The starting design is an 81-residue minibinder with three helices, set against a SpoIIAA-like protein from Geothermobacter hydrogeniphilus.

Target sequence: MDLWFDEKNNIAYIVLTGTLNKDIVLEALESTINCDKYKNGMCRLWDLRNADFSELKSEDIMSIATKSCKLSSTVSEVNVAIVVKDDLDYGLSRMFQSYTNRTSQNMVFRTIEEAEQWLMEVG

Starting binder sequence: SKLALAMEALSIMMLFMAKNFVENMSDEEIREFMEEVRELFVDNGVDENDPEFQQQIKDMEEFLLKAKKERQRRRRRRRRQ

Here is the predicted structure of the unmutated complex.
């Protein structure tokens, strides 16, 4: 997991690579939020282009959601960009956005550049 | 929403659930998973009678059901080709 911050543009970058398990995902969430360089209100960019989630199970997803509920009280609602590479990942992401776009500030992109442009425009 | 981080994490996880294992879940298993998600949010302070929350849960369930059909359709195509 690589975590870095662009203070000028107010963006936190979370890069996940390789085969991921529940503990890696939980560490990514907690490390981002608790990092001294993370300022409340920073937008987040998840670079998932090289991430493999194939080993996660539904109980792992519930554990991640549970932890995120506990952490949510400490952070502001922000715009979030998610970057994927695979055509299937992008297609499923666009479908998800069309079903859940009522209050979502999450958007999916194929490139870092598009994600950054969007975050700078909306935020 | 004070549960925005949970929604963010769940959104990411649902994408990869749809990619990696939803095609092997029954419709009932998908509905049971979404009931667990609903209960988690209610236990963390969301009003279960809020129409917007109810619609969000319904939308996520519909997404998983549609993603299952799409994944199963693509898997059958690859096996036949």
């Amino acid at each position: 997991m690589d975590l870095w911050f662009d203070e000028k543009n107010n963006i936190a970058y979370i890069v996940l690579t390789g085969t991921l398990n529940k503990d890696i995902v939980l560490e990514a969430l907690e490390s981002t939020i608790n990092c001294d360089k993370y300022k409340n209100g920073m937008c987040r960019l998840w670079d998932l282009r090289n991430a493999d989630f194939s080993e996660l199970k539904s109980e792992d997803i519930m554990s991640i959601a549970t932890k995120s509920c506990k952490l949510s009280s400490t952070v502001s609602e922000v715009n979030v960009a998610i970057v994927v590479k695979d055509d299937l990942d992008y297609g499923l992401s666009r479908m998800f956005q069309s079903y859940t776009n009522r209050t979502s500030q999450n958007m999916v992109f194929r490139t870092i550049e598009e994600a950054e442009q969007w975050l700078m425009e909306v935020g | 929403s004070k549960l925005a981080l949970a929604m963010e994490a769940l959104s990411i996880m649902m994408l990869f659930m749809a990619k990696n294992f939803v095609e092997n879940m029954s419709d009932e298993e998908i509905r049971e998973f979404m009931e667990e998600v609903r209960e988690l949010f209610v236990d963390n302070g969301v009003d279960e009678n809020d129409p917007e929350f109810q619609q969000q849960i319904k939308d996520m369930e519909e997404f998983l059901l549609k993603a299952k059909k799409e994944r199963q359709r693509r898997r059958r195509r690859r096996r036949r080709q």

Nothing here is measured: the structures are predictions, and each effect comes from comparing how the predicted interfaces rate.

The binder's first helix supplies most of the interface. Its Ile12, Met13 and Phe16 lie on a hydrophobic surface that includes target Trp46, Leu48, Phe53 and Ile61, while its Glu8 and Lys19 form salt bridges on either side. The second helix rests on the target helix bearing Met62 and Cys69, and the third covers target Met95, Phe96 and Tyr99.

Every mutation is in the binder. Each mutant is made from, and compared with, the working design, meaning the best one so far.

What happens on changing leucine 40 to arginine? In the second helix, the leucine lies against target Met62, Ala65, Thr66 and Cys69.

Result: Predicted binding is about the same, so leucine stays. Of those partners, Arg40 retains only Met62. The leucine's wider contact may therefore be worth less than it appears.

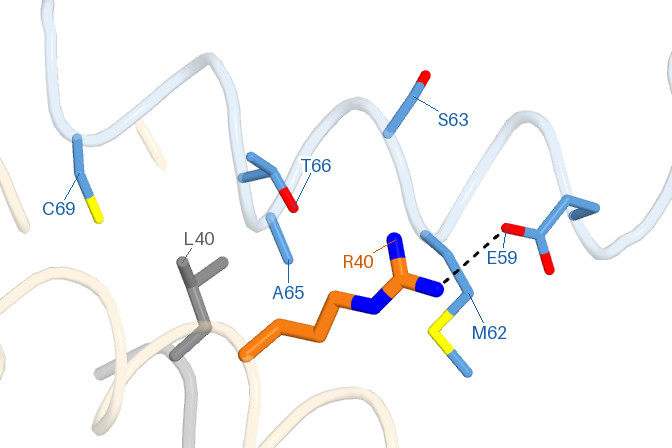
Leucine 40 to arginine near target Met62, Ala65, Thr66 and Cys69, with the old side chain gray, the new one orange and target residues blue. Here and below, any dashes link polar atoms that lie close in one sampled model; a bond that most other predictions lack is treated as absent in the text.

Binder Phe16 meets target Leu48 and Phe53. What is the effect of changing phenylalanine 16 to glutamine?

Result: The predicted effect is neutral, and the mutation is not kept. Gln16 loses Leu48 but still touches Phe53, perhaps because glutamine is long enough to cover part of the surface that the ring covers.

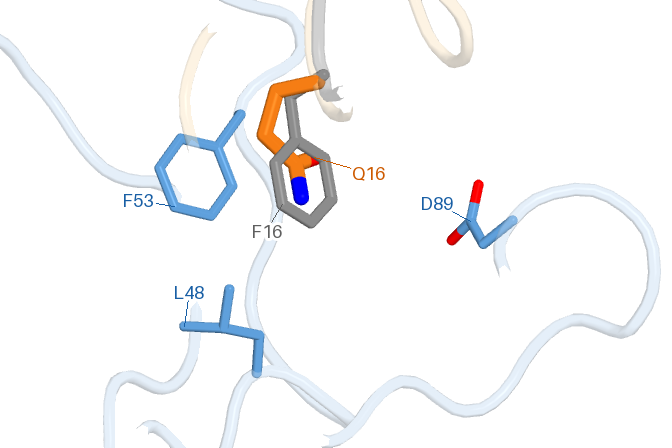
Phenylalanine 16 to glutamine, with target Leu48, Phe53 and Asp89.

How does the design respond to changing aspartate 59 to asparagine, where the third helix meets target Tyr99?

Result: Binding is predicted to hold steady, so aspartate remains. Asn59 keeps the contact and adds a hydrogen bond to the backbone of Tyr99. Such a bond may gain little if it merely replaces one to water.

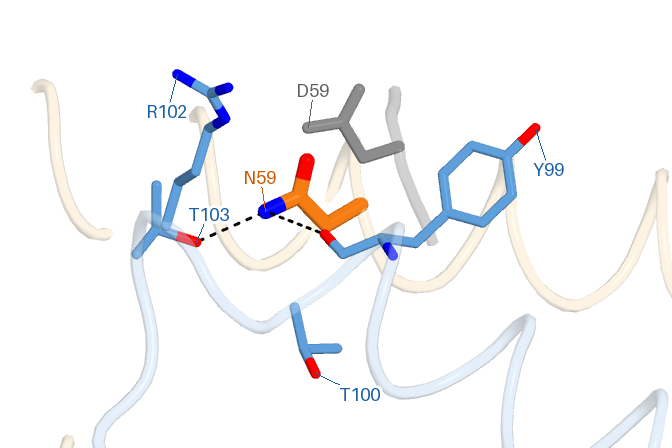
Aspartate 59 to asparagine, with target Tyr99, Thr100, Arg102 and Thr103.

Binder Glu62 also leans on target Tyr99. What follows from changing glutamate 62 to arginine?

Result: The charge reversal makes no real difference to predicted binding and is set aside. Arg62 rests on the same tyrosine, suggesting that this contact depends little on charge.

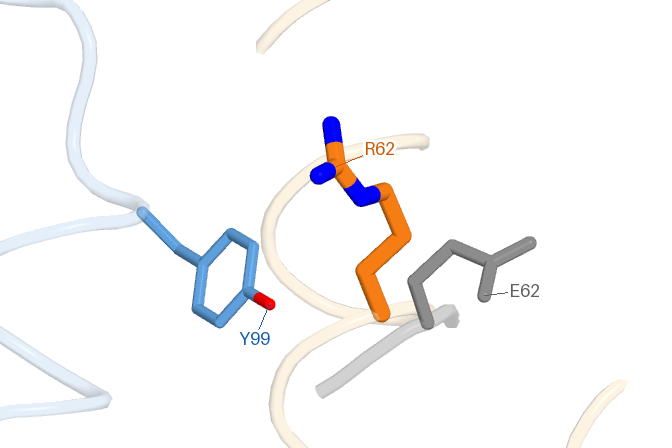
Glutamate 62 to arginine, beside target Tyr99.

What about changing leucine 40 to isoleucine, at the site facing target Met62, Ala65, Thr66 and Cys69?

Result: This mutation is predicted to boost binding, and the mutant becomes the working design. Ile40 keeps all those partners except Cys69, which binder Lys2 now touches as contacts near the start of the chain rearrange. Isoleucine branches closer to the backbone and may fit the target helix better, though the contacts give no clear explanation.

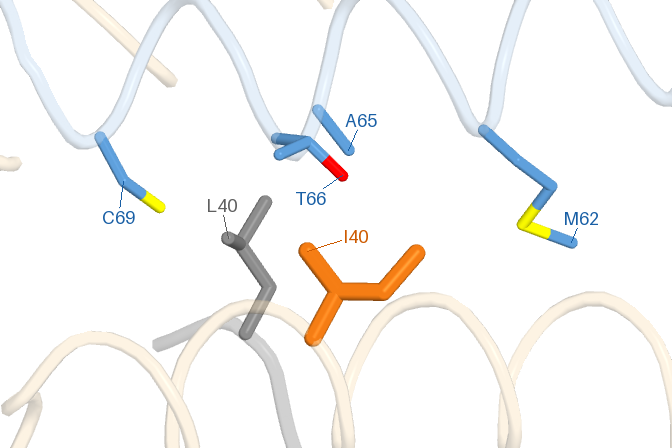
Leucine 40 to isoleucine, with target Met62, Ala65, Thr66 and Cys69.

Binder Glu61, in the third helix, has no lasting contact with the target. What does changing glutamate 61 to phenylalanine do?

Result: Predicted binding is essentially unchanged, and glutamate stays. The ring finds no stable partner either, probably because this position faces away from the interface.

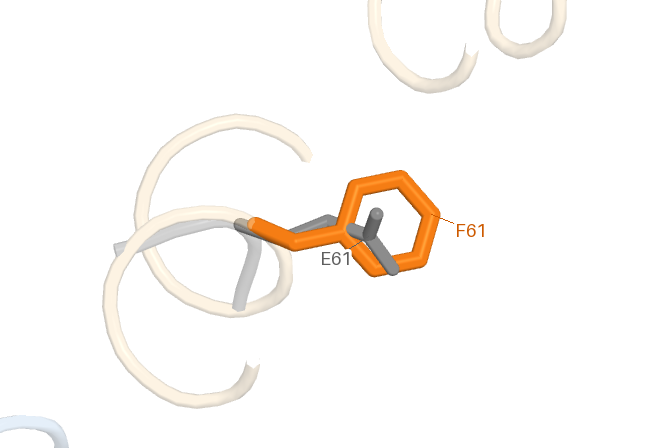
Glutamate 61 to phenylalanine, with no target residue near enough to show.

Further along that helix, binder Lys66 now only grazes target Met95. What comes of changing lysine 66 to proline?

Result: The predicted effect is negative, so lysine is retained. Pro66 does settle against Met95. However, proline lacks the backbone hydrogen that a helix uses for bonding, and the resulting strain probably outweighs the closer contact.

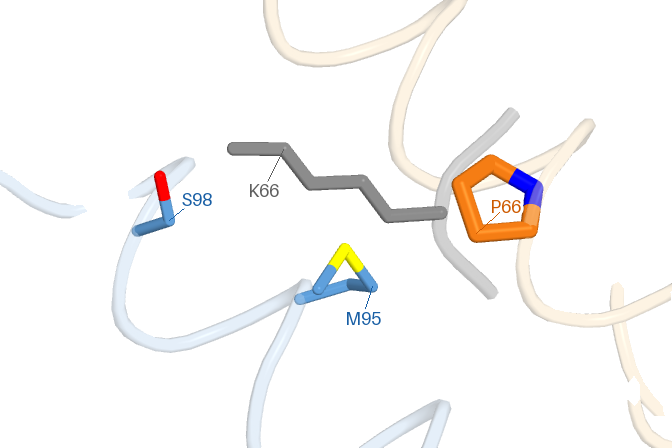
Lysine 66 to proline, with target Met95 and Ser98.

How does the design fare on changing leucine 64 to tyrosine, at a third-helix position with no consistent target contact?

Result: The mutation is predicted to diminish binding and is dropped. Tyr64 also stays clear of the target, but contacts shift elsewhere, with binder Phe21 losing target Ser58 and binder Lys2 losing target Cys69. The larger side chain may disturb how the binder's own helices fit together.

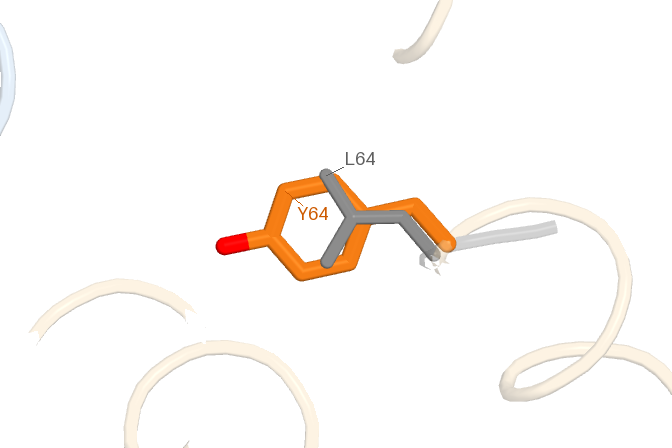
Leucine 64 to tyrosine, with no target residue within drawing range.

At the tip of the binder, Ser1 touches target Glu77 and hydrogen-bonds to it. What happens on changing serine 1 to phenylalanine?

Result: Predicted binding diminishes, and serine stays. Phe1 has no settled target contact, and further along the binder, Ile12 loses target Val25 and Met13 loses target Lys22. A plausible reading is that removing a polar tether lets the first helix sit differently.

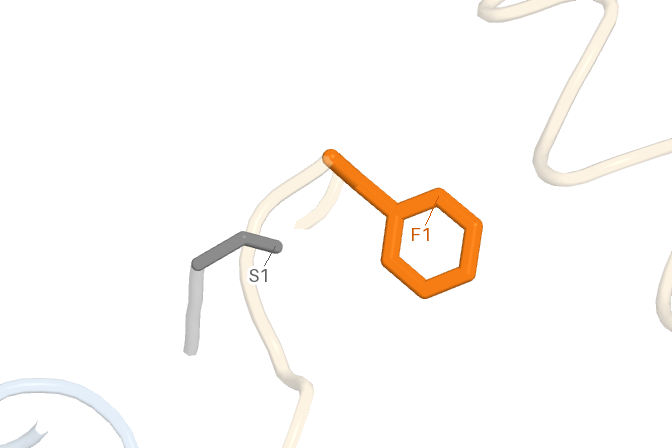
Serine 1 to phenylalanine, with the old binder overlaid on the new pose and no target residue close enough to show.

In the first helix, Met17 rests on target Ile61. What is the effect of changing methionine 17 to serine?

Result: The predicted effect is positive, and Ser17 joins the working design. The serine itself only brushes target Leu56 and Ile61. Its neighbors gain, however: binder Met13 reaches Ile61, and binder Asn20 adds hydrogen bonds to the backbone of target Ser54 and Leu56. Removing bulk probably lets the helix settle closer to this target loop.

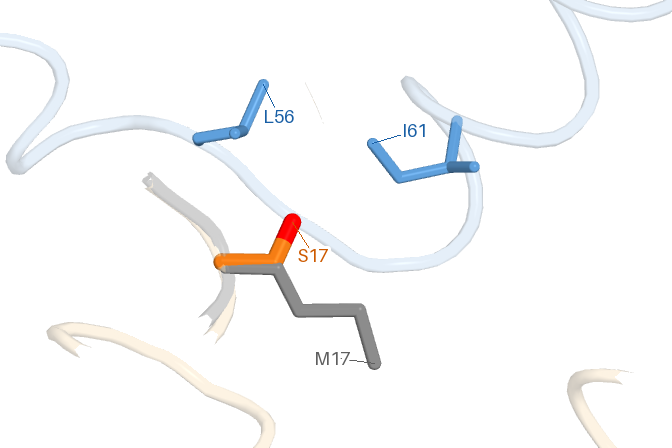
Methionine 17 to serine, with target Leu56 and Ile61.

Binder Asn20 now hydrogen-bonds to the backbone of target Phe53, Ser54 and Leu56. What follows from changing asparagine 20 to aspartate?

Result: Binding is predicted to diminish sharply, so asparagine is kept. Asp20 loses those bonds and scarcely reaches Ser54, while binder Phe21 parts from target Leu56 and Lys57. The likely cause is that aspartate, although similar in shape, cannot donate hydrogen bonds from its side chain and brings negative charge toward backbone oxygens.

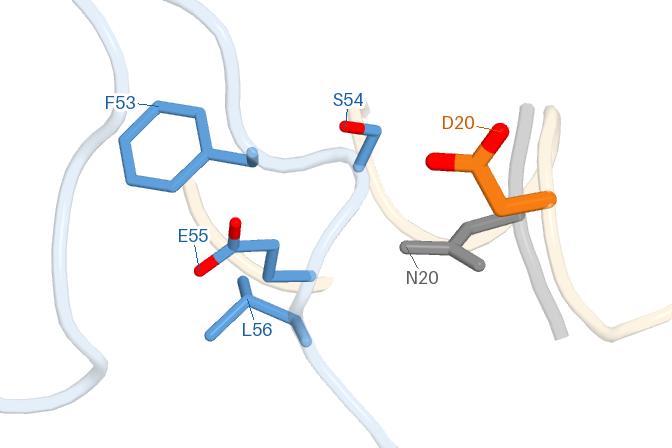
Asparagine 20 to aspartate, with target Phe53, Ser54, Glu55 and Leu56.

Binder Glu70 touches target Met95 and lies near the like charge of target Asp89. What does changing glutamate 70 to aspartate do?

Result: There is no appreciable predicted effect, and glutamate remains. The shorter Asp70 keeps the negative charge and only skims Met95, which suggests that this contact contributes little.

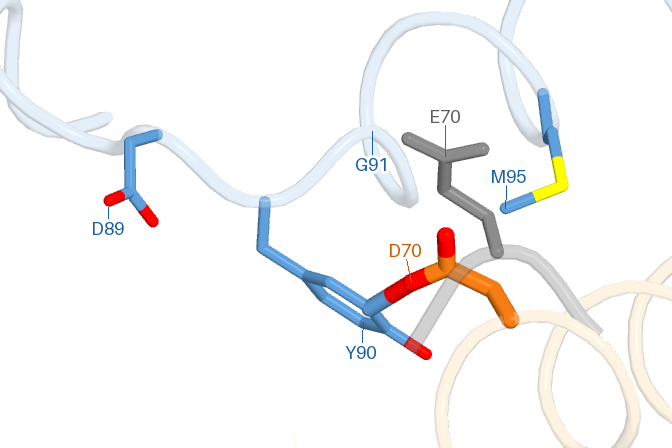
Glutamate 70 to aspartate, with target Asp89, Tyr90, Gly91 and Met95.

What about changing methionine 13 to leucine, where the binder nestles among target Lys22, Val25, Leu56, Ile61 and Ile64?

Result: Predicted binding stays level, so methionine is retained. Leu13 trades target Lys22 for Phe53 and keeps the other partners. This hydrophobic site seems to accept either similarly sized side chain.

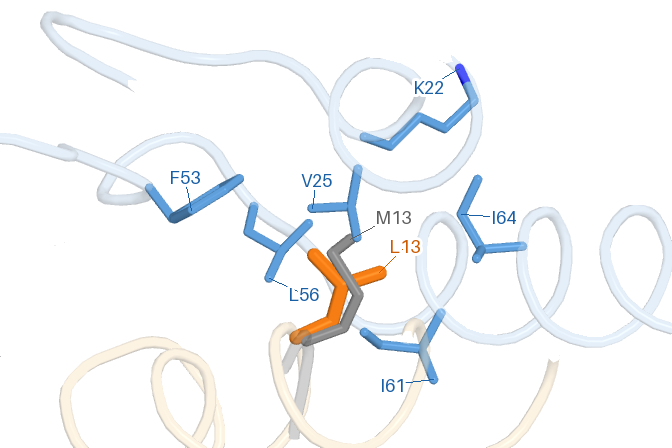
Methionine 13 to leucine, with target Lys22, Val25, Phe53, Leu56, Ile61 and Ile64.

What happens on changing leucine 15 to methionine together with aspartate 59 to glycine? Binder Leu15 touches target Leu88 and Phe96, while binder Asp59 meets target Tyr99 and forms a salt bridge with target Arg102.

Result: The pair is predicted to boost binding, and both mutations enter the working design. Met15 keeps Phe96 and exchanges Leu88 for target Ser93. Gly59 gives up the salt bridge and makes only glancing contact with target Tyr99 and Thr100. Elsewhere, binder Leu10 gains target Ala65 and binder Ile12 gains target Phe53. A flexible methionine or the room left by glycine might help the first helix settle, but neither mutation can be credited alone.

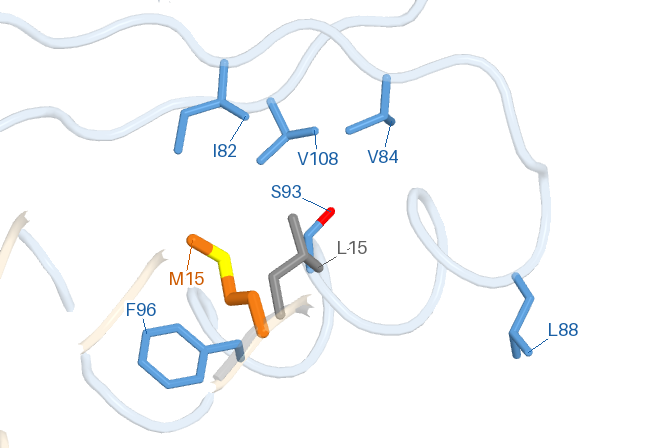
Leucine 15 to methionine, with target Ile82, Val84, Leu88, Ser93 and Phe96.

Binder Ala4 lies against target Glu77, and binder Gln55 touches target Asn101 while hydrogen-bonding to the backbone of target Tyr99. What comes of changing alanine 4 to serine along with glutamine 55 to glutamate?

Result: The combined predicted effect is neutral, and neither is adopted. Ser4 keeps Glu77 and adds a backbone hydrogen bond to target Ser72, while Glu55 bonds to Asn101 in place of Tyr99. These polar contacts may be worth about as much as the ones lost.

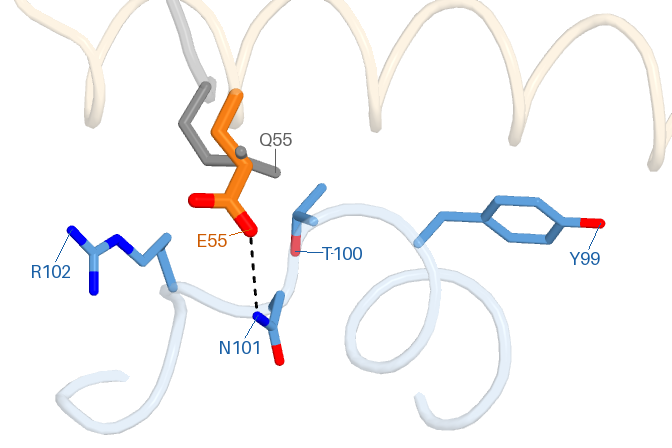
Glutamine 55 to glutamate, with target Tyr99, Thr100, Asn101 and Arg102.

Binder Ser17 now sits against target Leu56. How does the design respond to changing serine 17 to leucine?

Result: The effect on predicted binding is negative, so serine stays. Leu17 meets target Ser58 instead, and the binder's Ser1 and Leu5 lose their hold on target Val75. With both methionine and leucine trailing serine, a bulky hydrophobic side chain here probably keeps the helix from seating well.

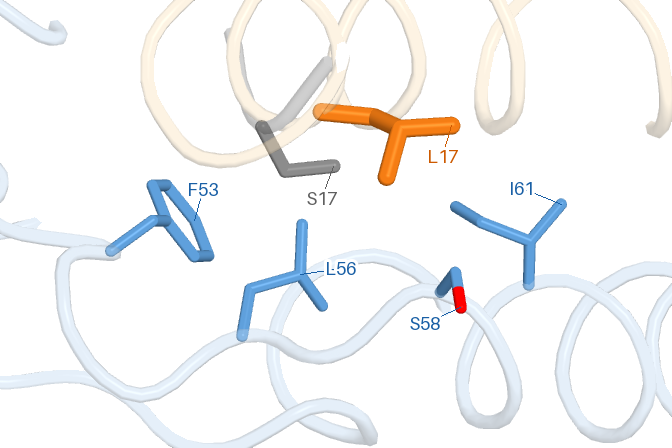
Serine 17 to leucine, with target Phe53, Leu56, Ser58 and Ile61.

What follows from changing alanine 9 to isoleucine and lysine 66 to glutamate? Binder Ala9 touches target Leu26, and binder Lys66 now lies along target Met95 and Tyr99.

Result: Together they leave predicted binding much as it is, and neither is carried forward. Ile9 adds target Val25, Leu29 and Ser68, and Glu66 keeps the lysine's partners. Losses elsewhere, including binder Ile12's contact with target Ile82, may offset the gains, though the separate effects are unknown.

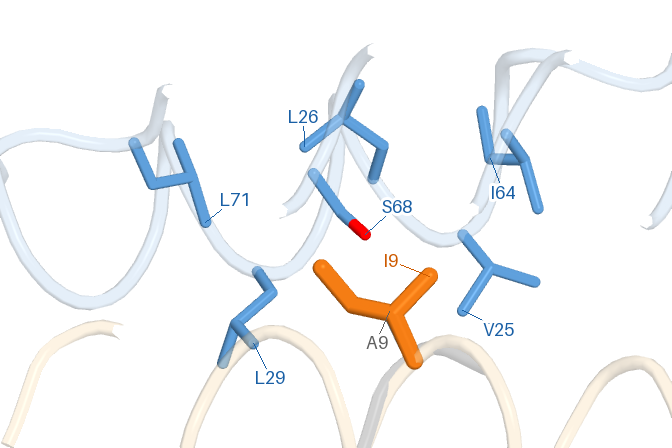
Alanine 9 to isoleucine, with target Val25, Leu26, Leu29 and Ser68.

What does changing glutamine 55 to glutamate do by itself? The glutamine bonds to the backbone of target Tyr99 and touches target Asn101.

Result: The predicted effect is negligible, and glutamine remains. Glu55 loses the hydrogen bond and only brushes target Tyr99 and Thr100, so that bond appears dispensable.

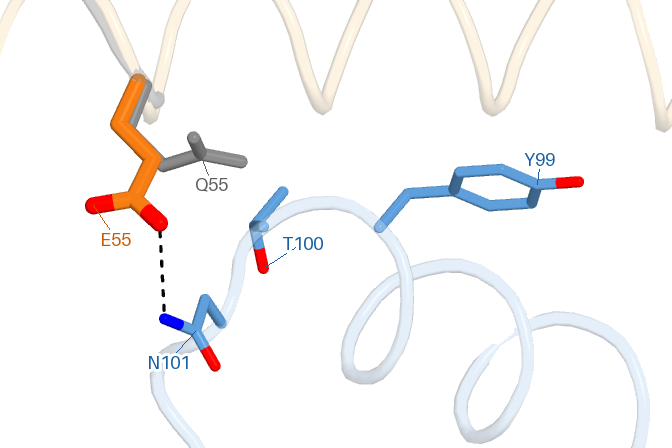
Glutamine 55 to glutamate, with target Tyr99, Thr100 and Asn101.

Binder Glu62 still rests on target Tyr99. What is the effect of changing glutamate 62 to tyrosine?

Result: Binding is predicted to stay about the same, and the working design stands. Tyr62 touches the same residue. Acidic, basic and aromatic side chains all fare alike here, which suggests an undemanding contact at the edge of the interface.

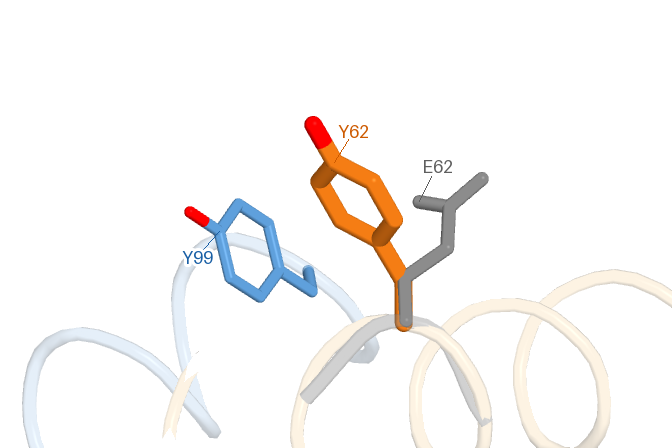
Glutamate 62 to tyrosine, beside target Tyr99.

The best design overall combines leucine 15 to methionine, methionine 17 to serine, leucine 40 to isoleucine and aspartate 59 to glycine. Together these are predicted to boost binding greatly over the start, and the interface is modelled with confidence.

Final binder sequence: SKLALAMEALSIMMMFSAKNFVENMSDEEIREFMEEVREIFVDNGVDENDPEFQQQIKGMEEFLLKAKKERQRRRRRRRRQ

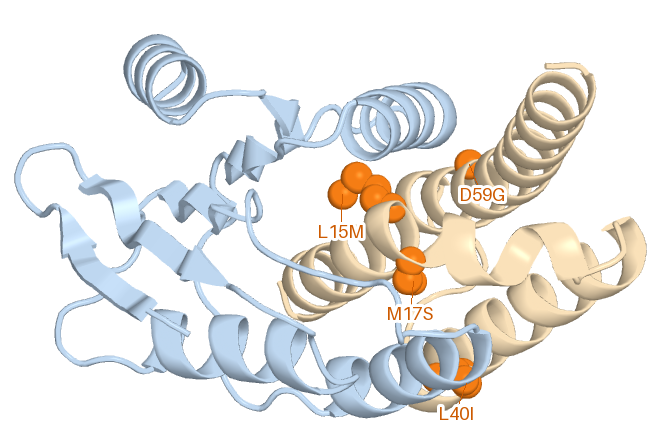
The whole final complex, with the target pale blue, the binder pale orange and the side chains that differ from the start as orange spheres.

For this target, the predictions favor a closely seated first helix with a hydrophobic face. Binder Ile12, Met13, Met15 and Phe16 cover the surface around target Val25, Phe53, Ile82 and Phe96, although leucine at 13 and glutamine at 16 are tolerated. On either side, binder Glu8 and Lys19 pair with target Arg44 and Asp89, contacts that no mutant tests directly. The clearest preferences lie beside the target loop from Phe53 to Leu56: a small side chain such as serine at binder position 17, and a hydrogen-bond donor such as asparagine at 20.

In the supporting helices, the predictions favor isoleucine at binder position 40, against target Met62, Ala65 and Thr66. Glycine at 59 and methionine at 15 are supported only as a pair. Binder Phe63, also untested, covers target Met95 and Phe96, while binder positions 55, 61, 62 and 70 are indifferent to the replacements tried.

The changes to avoid in the binder, as predicted, are aspartate at 20 above all, then bulky hydrophobic residues at 17, proline within the helix at 66, tyrosine at 64 and phenylalanine in place of the serine that begins the chain.